The binder covers a largely helical surface of a sigma-70 family RNA polymerase sigma factor from a Saprospiraceae bacterium, where aromatic and aliphatic side chains lie among charged ones. It is a three-helix minibinder of 65 residues. Nothing here is measured in the laboratory: every structure and outcome comes from computational prediction.

Target sequence: MQFGTFDQFYEATWSGLRGFLRSRGVHPDFLDDLLQESYLRFLAKPPRGKHFNQKKAYLYQIAIRIQIDQARRENFPRTQTSDYSPELEGQLQAKLDWSYLLNQLSEKECNLLWLAYAEEFSHEEISKIMGLQRSSIKVLLYRIKSKLKHYLE

Starting binder: MELLKRLVREAAANLDNLTKDDLAAAMVFIMLYGDPDSPMGEPDEEVLELIAAARRIIRRYIKSN

Modelled complex:
């Protein structure tokens, strides 16, 4: 990958990747290191002949693998202090049904929502990012849609 | 459904103070109404405006981290 081309790819992707990793629960203290490692691995084995979104999907695959590997090695959960605040807890309940509804979704379901609707990846790209069968993506999204629609009625 | 539309309108009116709940409402709105395979039928003018608002919410939230 040419140097200038990588700079354009980085500028186009870093904020979305940061947002995705935050949606997966990555603590802010680790975000920058995880991003840097993801791009270093991307540069070490750049994909050939792929479109922008396919390259982006490959980057996201790398980031997930690093996160999973780091979580296994670190073996220490960090408690989010803001999530335990009684005042914040009360505000979350007052902001209501949306926080509750999203807490009913699994991590996999939340990742699907982010990839499909915040990042607008195709089902083929989501399949590769998450390691799921493509046929499962449509079914899972339909189930999430039905679940949330019932809460809105 | 009127609750979800109201949440998207309120978040779009205050893009400087977006929360995770605002992002979630925007994503859910696009999933239900903005998907070409939506069973909701052809979106009317109000829904089209709210789809655009939901995309602004998402873009601003991602940019702000």
């Amino acid at each position: 990958m040419q140097f200038g081309t990588f700079d354009q790819f980085y500028e186009a992707t870093w904020s979305g990747l940061r947002g995705f990793l935050r949606s997966r629960g990555v603590h802010p203290d680790f975000l920058d290191d995880l991003l840097q490692e993801s791009y270093l691995r991307f540069l070490a084995k750049p994909p050939r002949g792929k479109h922008f979104n396919q390259k982006k999907a490959y980057l996201y695959q790398i980031a997930i693998r690093i996160q999973i590997d780091q979580a296994r090695r670190e073996n220490f959960p960090r408690t989010q202090t803001s999530d335990y605040s009684p005042e914040l807890e009360g505000q979350l309940q007052a902001k209501l049904d949306w926080s509750y509804l999203l807490n009913q979704l699994s991590e996999k379901e939340c990742n699907l929502l982010w990839l499909a609707y915040a990042e607008e990846f195709s089902h083929e790209e989501i399949s590769k990012i998450m390691g799921l069968q493509r046929s499962s993506i449509k079914v899972l999204l339909y189930r999430i849609k039905s679940k949330l629609k019932h809460y809105l009625e | 459904m009127e609750l979800l539309k109201r949440l998207v309108r309120e978040a779009a009116a205050n893009l400087d103070n977006l929360t995770k709940d605002d992002l979630a409402a925007a994503m859910v709105f696009i999933m239900l109404y903005g998907d070409p395979d939506s069973p909701m039928g052809e979106p009317d003018e109000e829904v089209l405006e709210l789809i655009a608002a939901a995309r602004r919410i998402i873009r601003r939230y991602i940019k702000s981290n």

At the outset, the binder's first helix rests against target Trp98, its second runs across target Leu102, Trp114, Tyr117 and Leu148, and its third reaches target Ala118 and Glu120. Mutations always refer to the binder, and each design is compared with the parent sequence, the best found up to that point.

With p.Leu7Phe and p.Arg55Ile, the binder is predicted to bind more loosely. In the parent, Leu7 touches target Trp98 and Arg55 forms a salt bridge with target Glu120. Isoleucine cannot supply that charge, but the new complex is too uncertain to show which mutation matters.

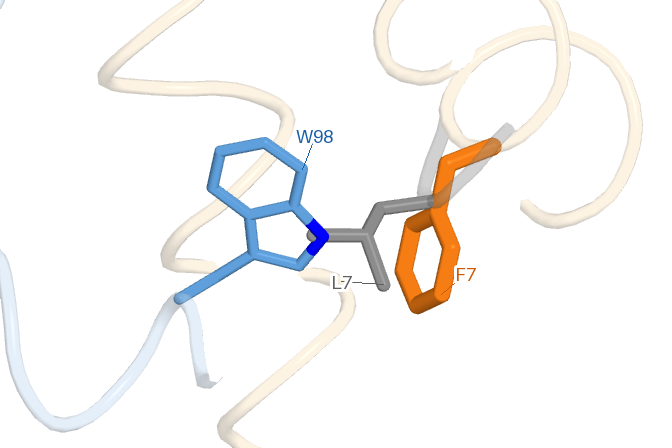
p.Leu7Phe beside target Trp98, with the old side chain gray, the new one orange and target residues blue. Here and below, any dashes link polar atoms that lie close in one sampled model; a bond that most other predictions lack is treated as absent in the text.

Carrying p.Leu4Ile and p.Leu23Val, the binder is expected to attach far more firmly. Ile4 keeps the contact with target Trp98, while the shorter Val23 only grazes target Trp114. Binder Asp21 gains a backbone hydrogen bond with target Trp98 and a contact with target Leu102, and binder Ala25 also meets that tryptophan, suggesting that the second helix seats more closely. Both mutations enter the parent sequence.

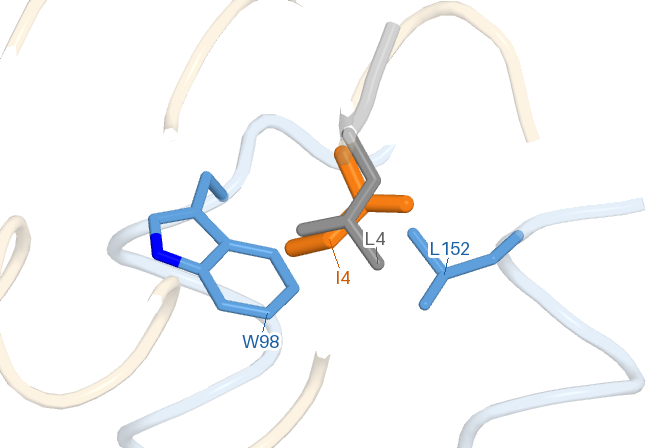
p.Leu4Ile with target Trp98 and Leu152.

The pair p.Val23Ile and p.Ile62Trp is a large predicted regression from the parent sequence. Both enlarge side chains beside target Trp114, and the original Ile62 also touches target Ser15. Crowding is plausible, although no reliable binding geometry emerges to confirm it.

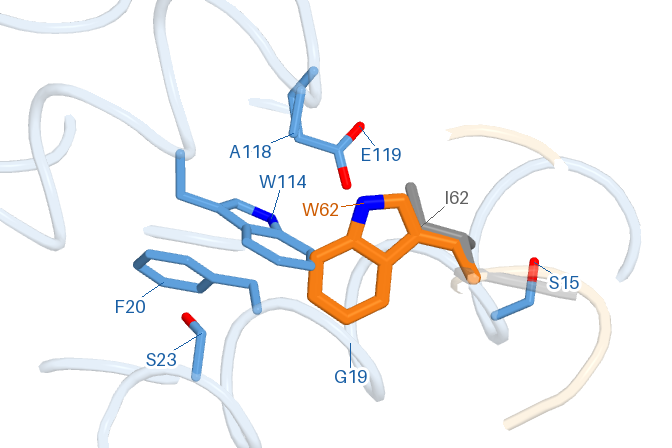
p.Ile62Trp, overlaid on the parent pose, near target Ser15, Trp114 and Ala118.

With p.Met1Leu, p.Leu7Val and p.Val28Thr, modelled binding is much looser. The parent's Met1 lies against target Leu152, Leu7 against target Trp98, and Val28 against both Trp98 and Leu148 of the target. Shortening residue 7 and placing a hydroxyl in the nonpolar setting of residue 28 could each be costly, but the binder's position is unresolved.

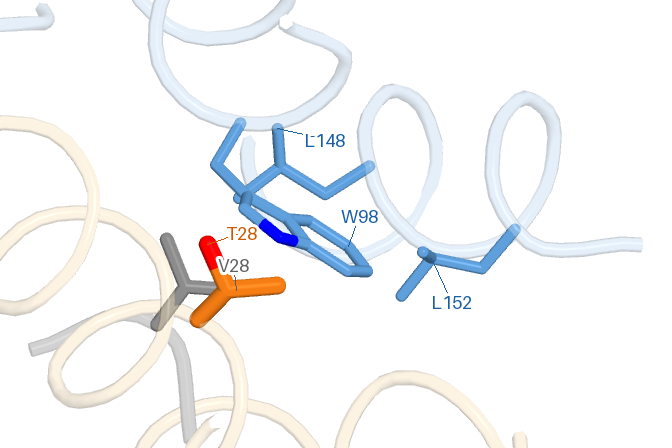
p.Val28Thr among target Trp98, Leu148 and Leu152.

Carrying p.Asp35Met and p.Ile62Tyr, the binder is predicted to attach far less firmly, and no dependable complex results. Methionine cannot reproduce the hydrogen bond from Asp35 to target Tyr117 or its salt bridge with target Lys145. Tyrosine again puts a large ring at position 62, where space may be limited.

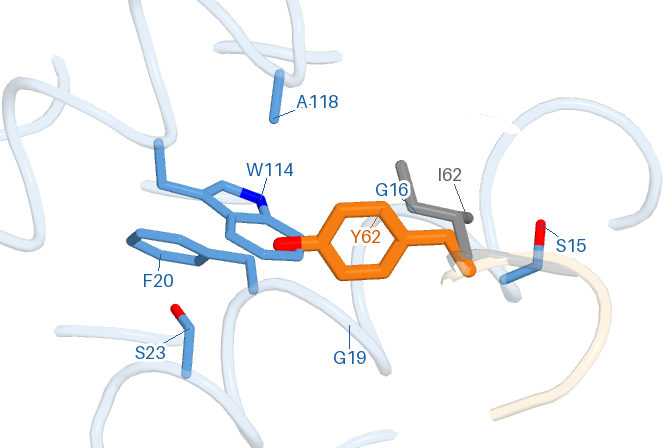
p.Ile62Tyr, overlaid on the parent pose, near target Ser15, Gly19 and Trp114.

Together, p.Leu7Phe, p.Met27Tyr and p.Ile58Val are a large computed step backward. The parent's Met27 fits among target Leu113, Trp114, Tyr117 and Ala118, where a rigid ring may be awkward. Valine shortens the side chain facing target Ala118, and phenylalanine enlarges the one facing target Trp98. An uncertain pose leaves these explanations open.

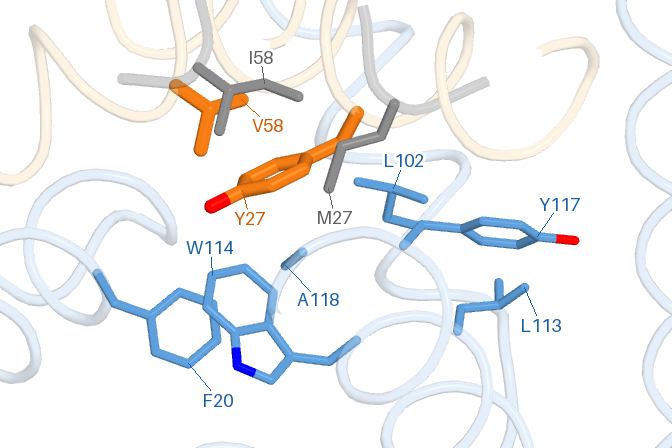
p.Met27Tyr and p.Ile58Val near target Leu113, Trp114, Tyr117 and Ala118.

With p.Ile4Leu and p.Met31Val, the binder is expected to bind much more loosely. The restored Leu4 touches target Trp98 and Leu152, while Val31 keeps most of methionine's partners but falls short of target Ile144. The binder shifts, losing the backbone hydrogen bonds between its Met1 and target Leu152 and between its Asp21 and target Trp98. This displacement may outweigh the nonpolar contacts gained elsewhere.

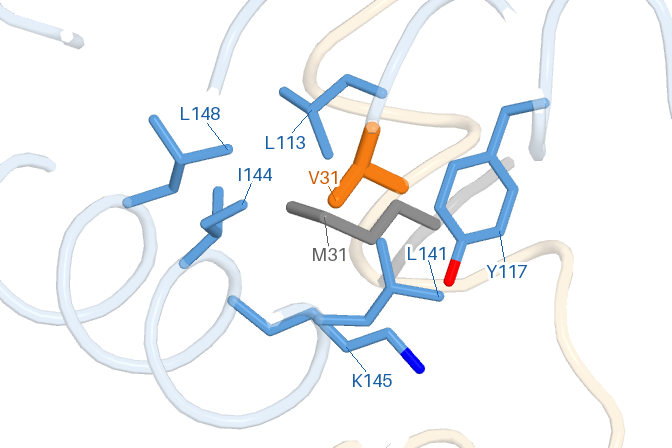
p.Met31Val among target Leu113, Tyr117, Ile144, Lys145 and Leu148.

Carrying p.Met27Leu, p.Asp35Trp and p.Asp37Tyr, the binder attaches far less firmly in the prediction, which cannot place it with confidence. Leucine reshapes the side chain beside target Leu113 and Trp114. The loop also loses the charge of Asp35, paired with target Lys145, and of Asp37, which skims target His123 and Lys138. Aromatic rings may suit this basic edge poorly.

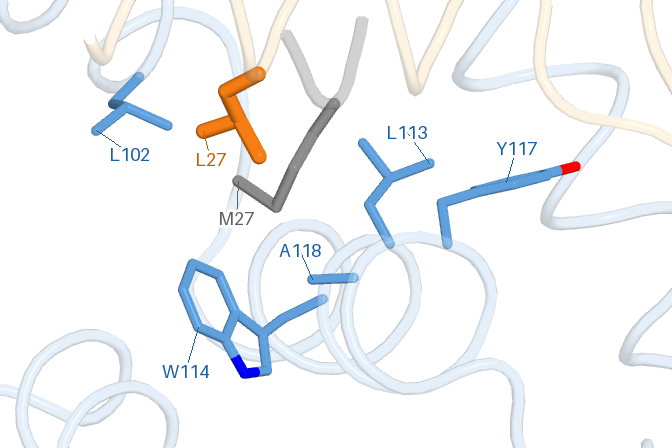
p.Met27Leu near target Leu113, Trp114, Tyr117 and Ala118.

The combination of p.Ala24Phe, p.Met27Ile and p.Leu32Phe is a large predicted improvement on the parent sequence. Where Ala24 reaches only target Leu102, phenylalanine also meets target Ser23, Cys110, Leu113 and Trp114. Ile27 retains methionine's partners, and Phe32 extends from target Lys149 to Lys145 and Leu148. Fuller burial of nonpolar surface probably offsets the loss of binder Asp35's salt bridge, though no single mutation can be credited. All three pass into the parent sequence.

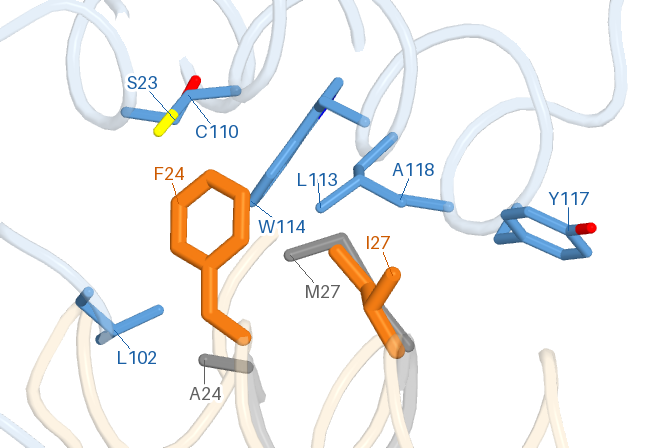
p.Met27Ile and p.Ala24Phe among target Leu102, Cys110, Leu113, Trp114 and Tyr117.

With p.Ala25Lys, p.Phe32Tyr and p.Asp37Met, predicted binding is looser. Lys25 gives up alanine's contact with target Trp98, Tyr32 trades target Lys145 and Leu148 for Leu152, and Met37 merely brushes target Lys145. Binder Asp35 regains its salt bridge, but the first helix loses touch with target Ala94 and Lys95, suggesting that the restored charge pair does not repay the lost packing.

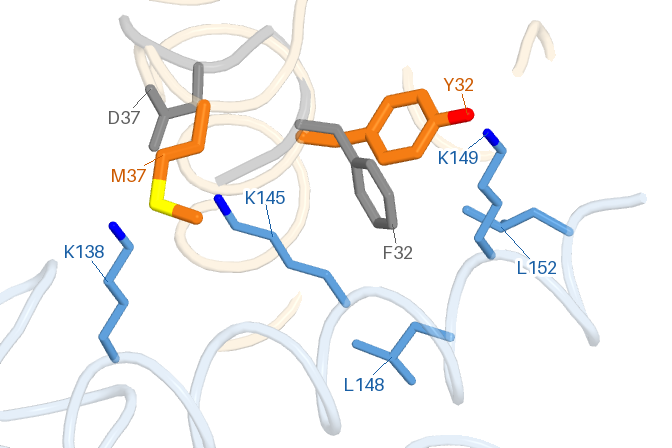
p.Phe32Tyr and p.Asp37Met near target Lys145, Leu148, Lys149 and Leu152.

Carrying p.Ala25Thr, p.Ile27Lys and p.Phe32Leu, the binder is expected to attach far less firmly. Threonine adds bulk beside target Trp98, lysine brings charge to the hydrophobic site around target Leu113, and leucine removes the ring lying against target Leu148. Burying a charge is a plausible penalty, but the pose is too doubtful to tell.

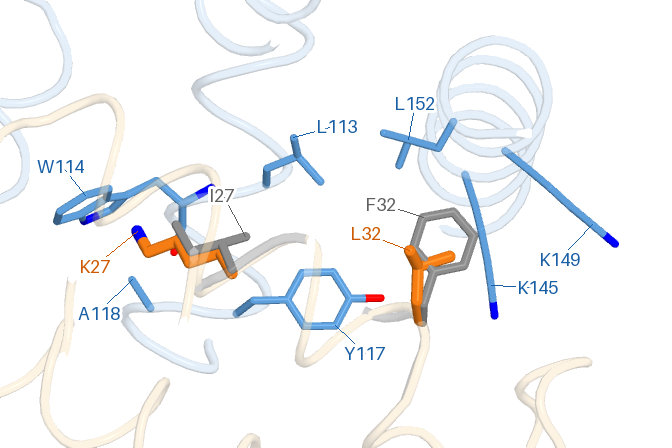
p.Ile27Lys and p.Phe32Leu, overlaid on the parent pose, near target Leu113, Trp114, Lys145 and Lys149.

The set p.Ile30Asp, p.Asp35Met and p.Ile58His is a large modelled regression. Asp30 grazes target Tyr117 as isoleucine does, and His58 still meets target Ala118, but Met35 forfeits the hydrogen bond to that tyrosine. The lost bond and the greater polarity at positions 30 and 58 may both contribute, although the contacts alone hardly explain so large a decline.

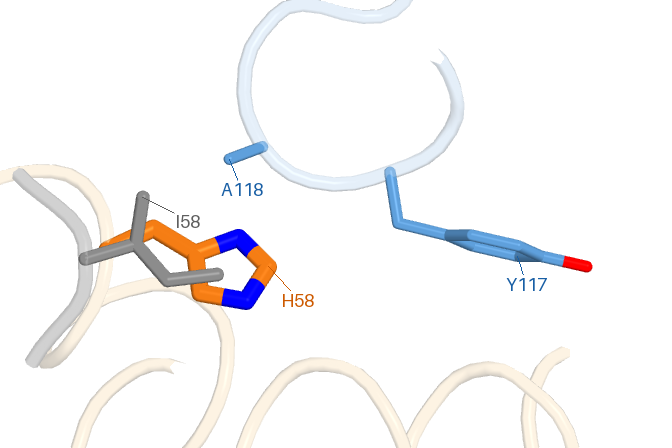
p.Ile58His beside target Tyr117 and Ala118.

With p.Arg6Ala, p.Leu7Trp and p.Tyr61Asp, the binder is predicted to bind much more loosely. Ala6 loses arginine's hydrogen bond to the backbone of target Gly90, and neither it nor Trp7 touches target Ala94. Asp61 retains only a faint contact with target Trp114, whereas tyrosine lies against both it and target Arg22. The two flanking helices thus appear to lose support together.

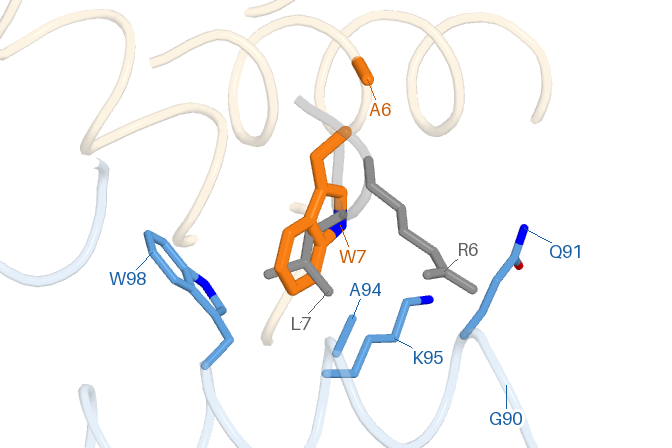
p.Leu7Trp and p.Arg6Ala near target Gly90, Ala94, Lys95 and Trp98.

Carrying p.Lys20Gly, p.Phe24Ile and p.Ile27Gln, the binder is expected to attach with about equal firmness, and the parent sequence is retained. Gly20 leaves target Ser23, Ile24 touches only target Leu102, and Gln27 keeps target Leu113, Trp114 and Tyr117. New contacts, including binder Ile30 with target Tyr117 and binder Met31 with target Ile144, may compensate. Evidently the ring at position 24 is dispensable in this combination, and position 27 can accept a neutral polar side chain.

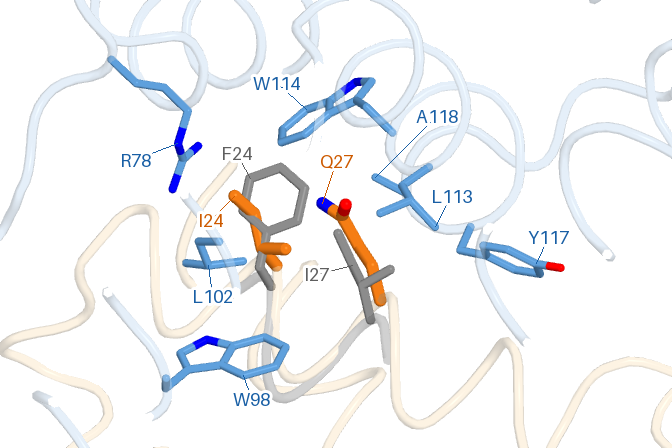
p.Phe24Ile and p.Ile27Gln near target Leu102, Leu113, Trp114 and Tyr117.

Combined, p.Phe24Gln, p.Met31Glu and p.Asn65Ile are a large predicted setback, with no trustworthy placement of the binder. Glutamine brings an amide to the site around target Leu102, and glutamate puts charge where Met31 meets target Leu113 and Tyr117. These seem likelier causes than the replacement of Asn65, which only skims target Trp14, Arg18 and Arg22.

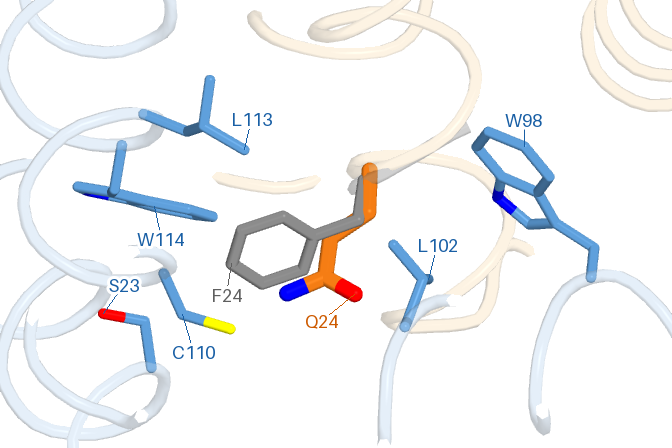
p.Phe24Gln among target Leu102, Cys110, Leu113 and Trp114.

With p.Phe24Lys and p.Ile27Val, computed binding is much looser. Lys24 keeps only target Leu102, and Val27 loses target Trp114 and Ala118, so neither now touches the tryptophan. Since Ile24 is tolerated with equally limited reach, the cause may be lysine's charge, the shorter residue 27, or both.

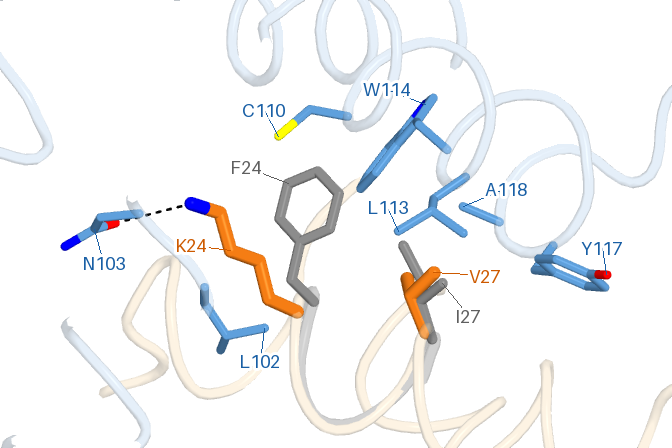
p.Phe24Lys and p.Ile27Val near target Leu102, Leu113, Trp114 and Tyr117.

The best design overall carries p.Leu4Ile, p.Leu23Val, p.Ala24Phe, p.Met27Ile and p.Leu32Phe. Its interface is modelled with confidence, and it is predicted to bind far better than the starting binder.

Final binder: MELIKRLVREAAANLDNLTKDDVFAAIVFIMFYGDPDSPMGEPDEEVLELIAAARRIIRRYIKSN

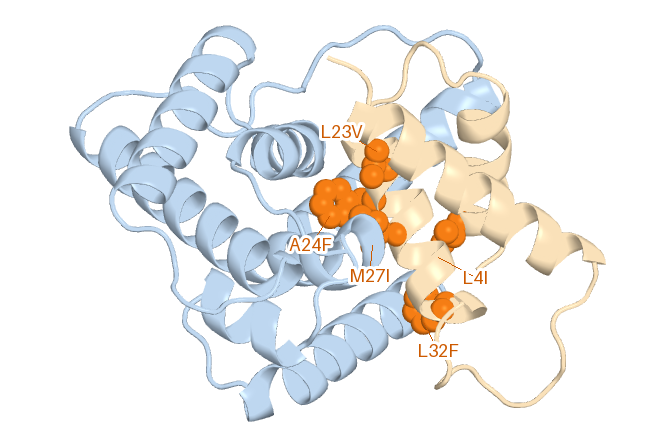
The final complex, with the target pale blue, the binder pale orange and side chains that differ from the start as orange spheres.

The predictions favor a largely hydrophobic second helix at the center of the interface. On the binder, position 24 suits phenylalanine or isoleucine against target Leu102, and position 27 an uncharged side chain that reaches target Trp114, such as isoleucine or, in one combination, glutamine. Small residues at 23 and 25, Val28, Met31 and Phe32 complete this face. On the flanks, the favored binder keeps Ile4 near target Leu152, Leu7 against target Trp98, Ile58 against target Ala118, and Tyr61 and Ile62 against target Trp114. Its polar anchors are Arg6, Asp21, Asp35 and Arg55, paired respectively with target Gly90, Trp98, Tyr117 and Glu120. The predictions disfavor designs with charge at binder positions 24, 25, 27 or 31, aromatic rings at 7 or 62, or a replacement for Asp35. Because every mutation is made in company, these preferences remain inferences from combinations.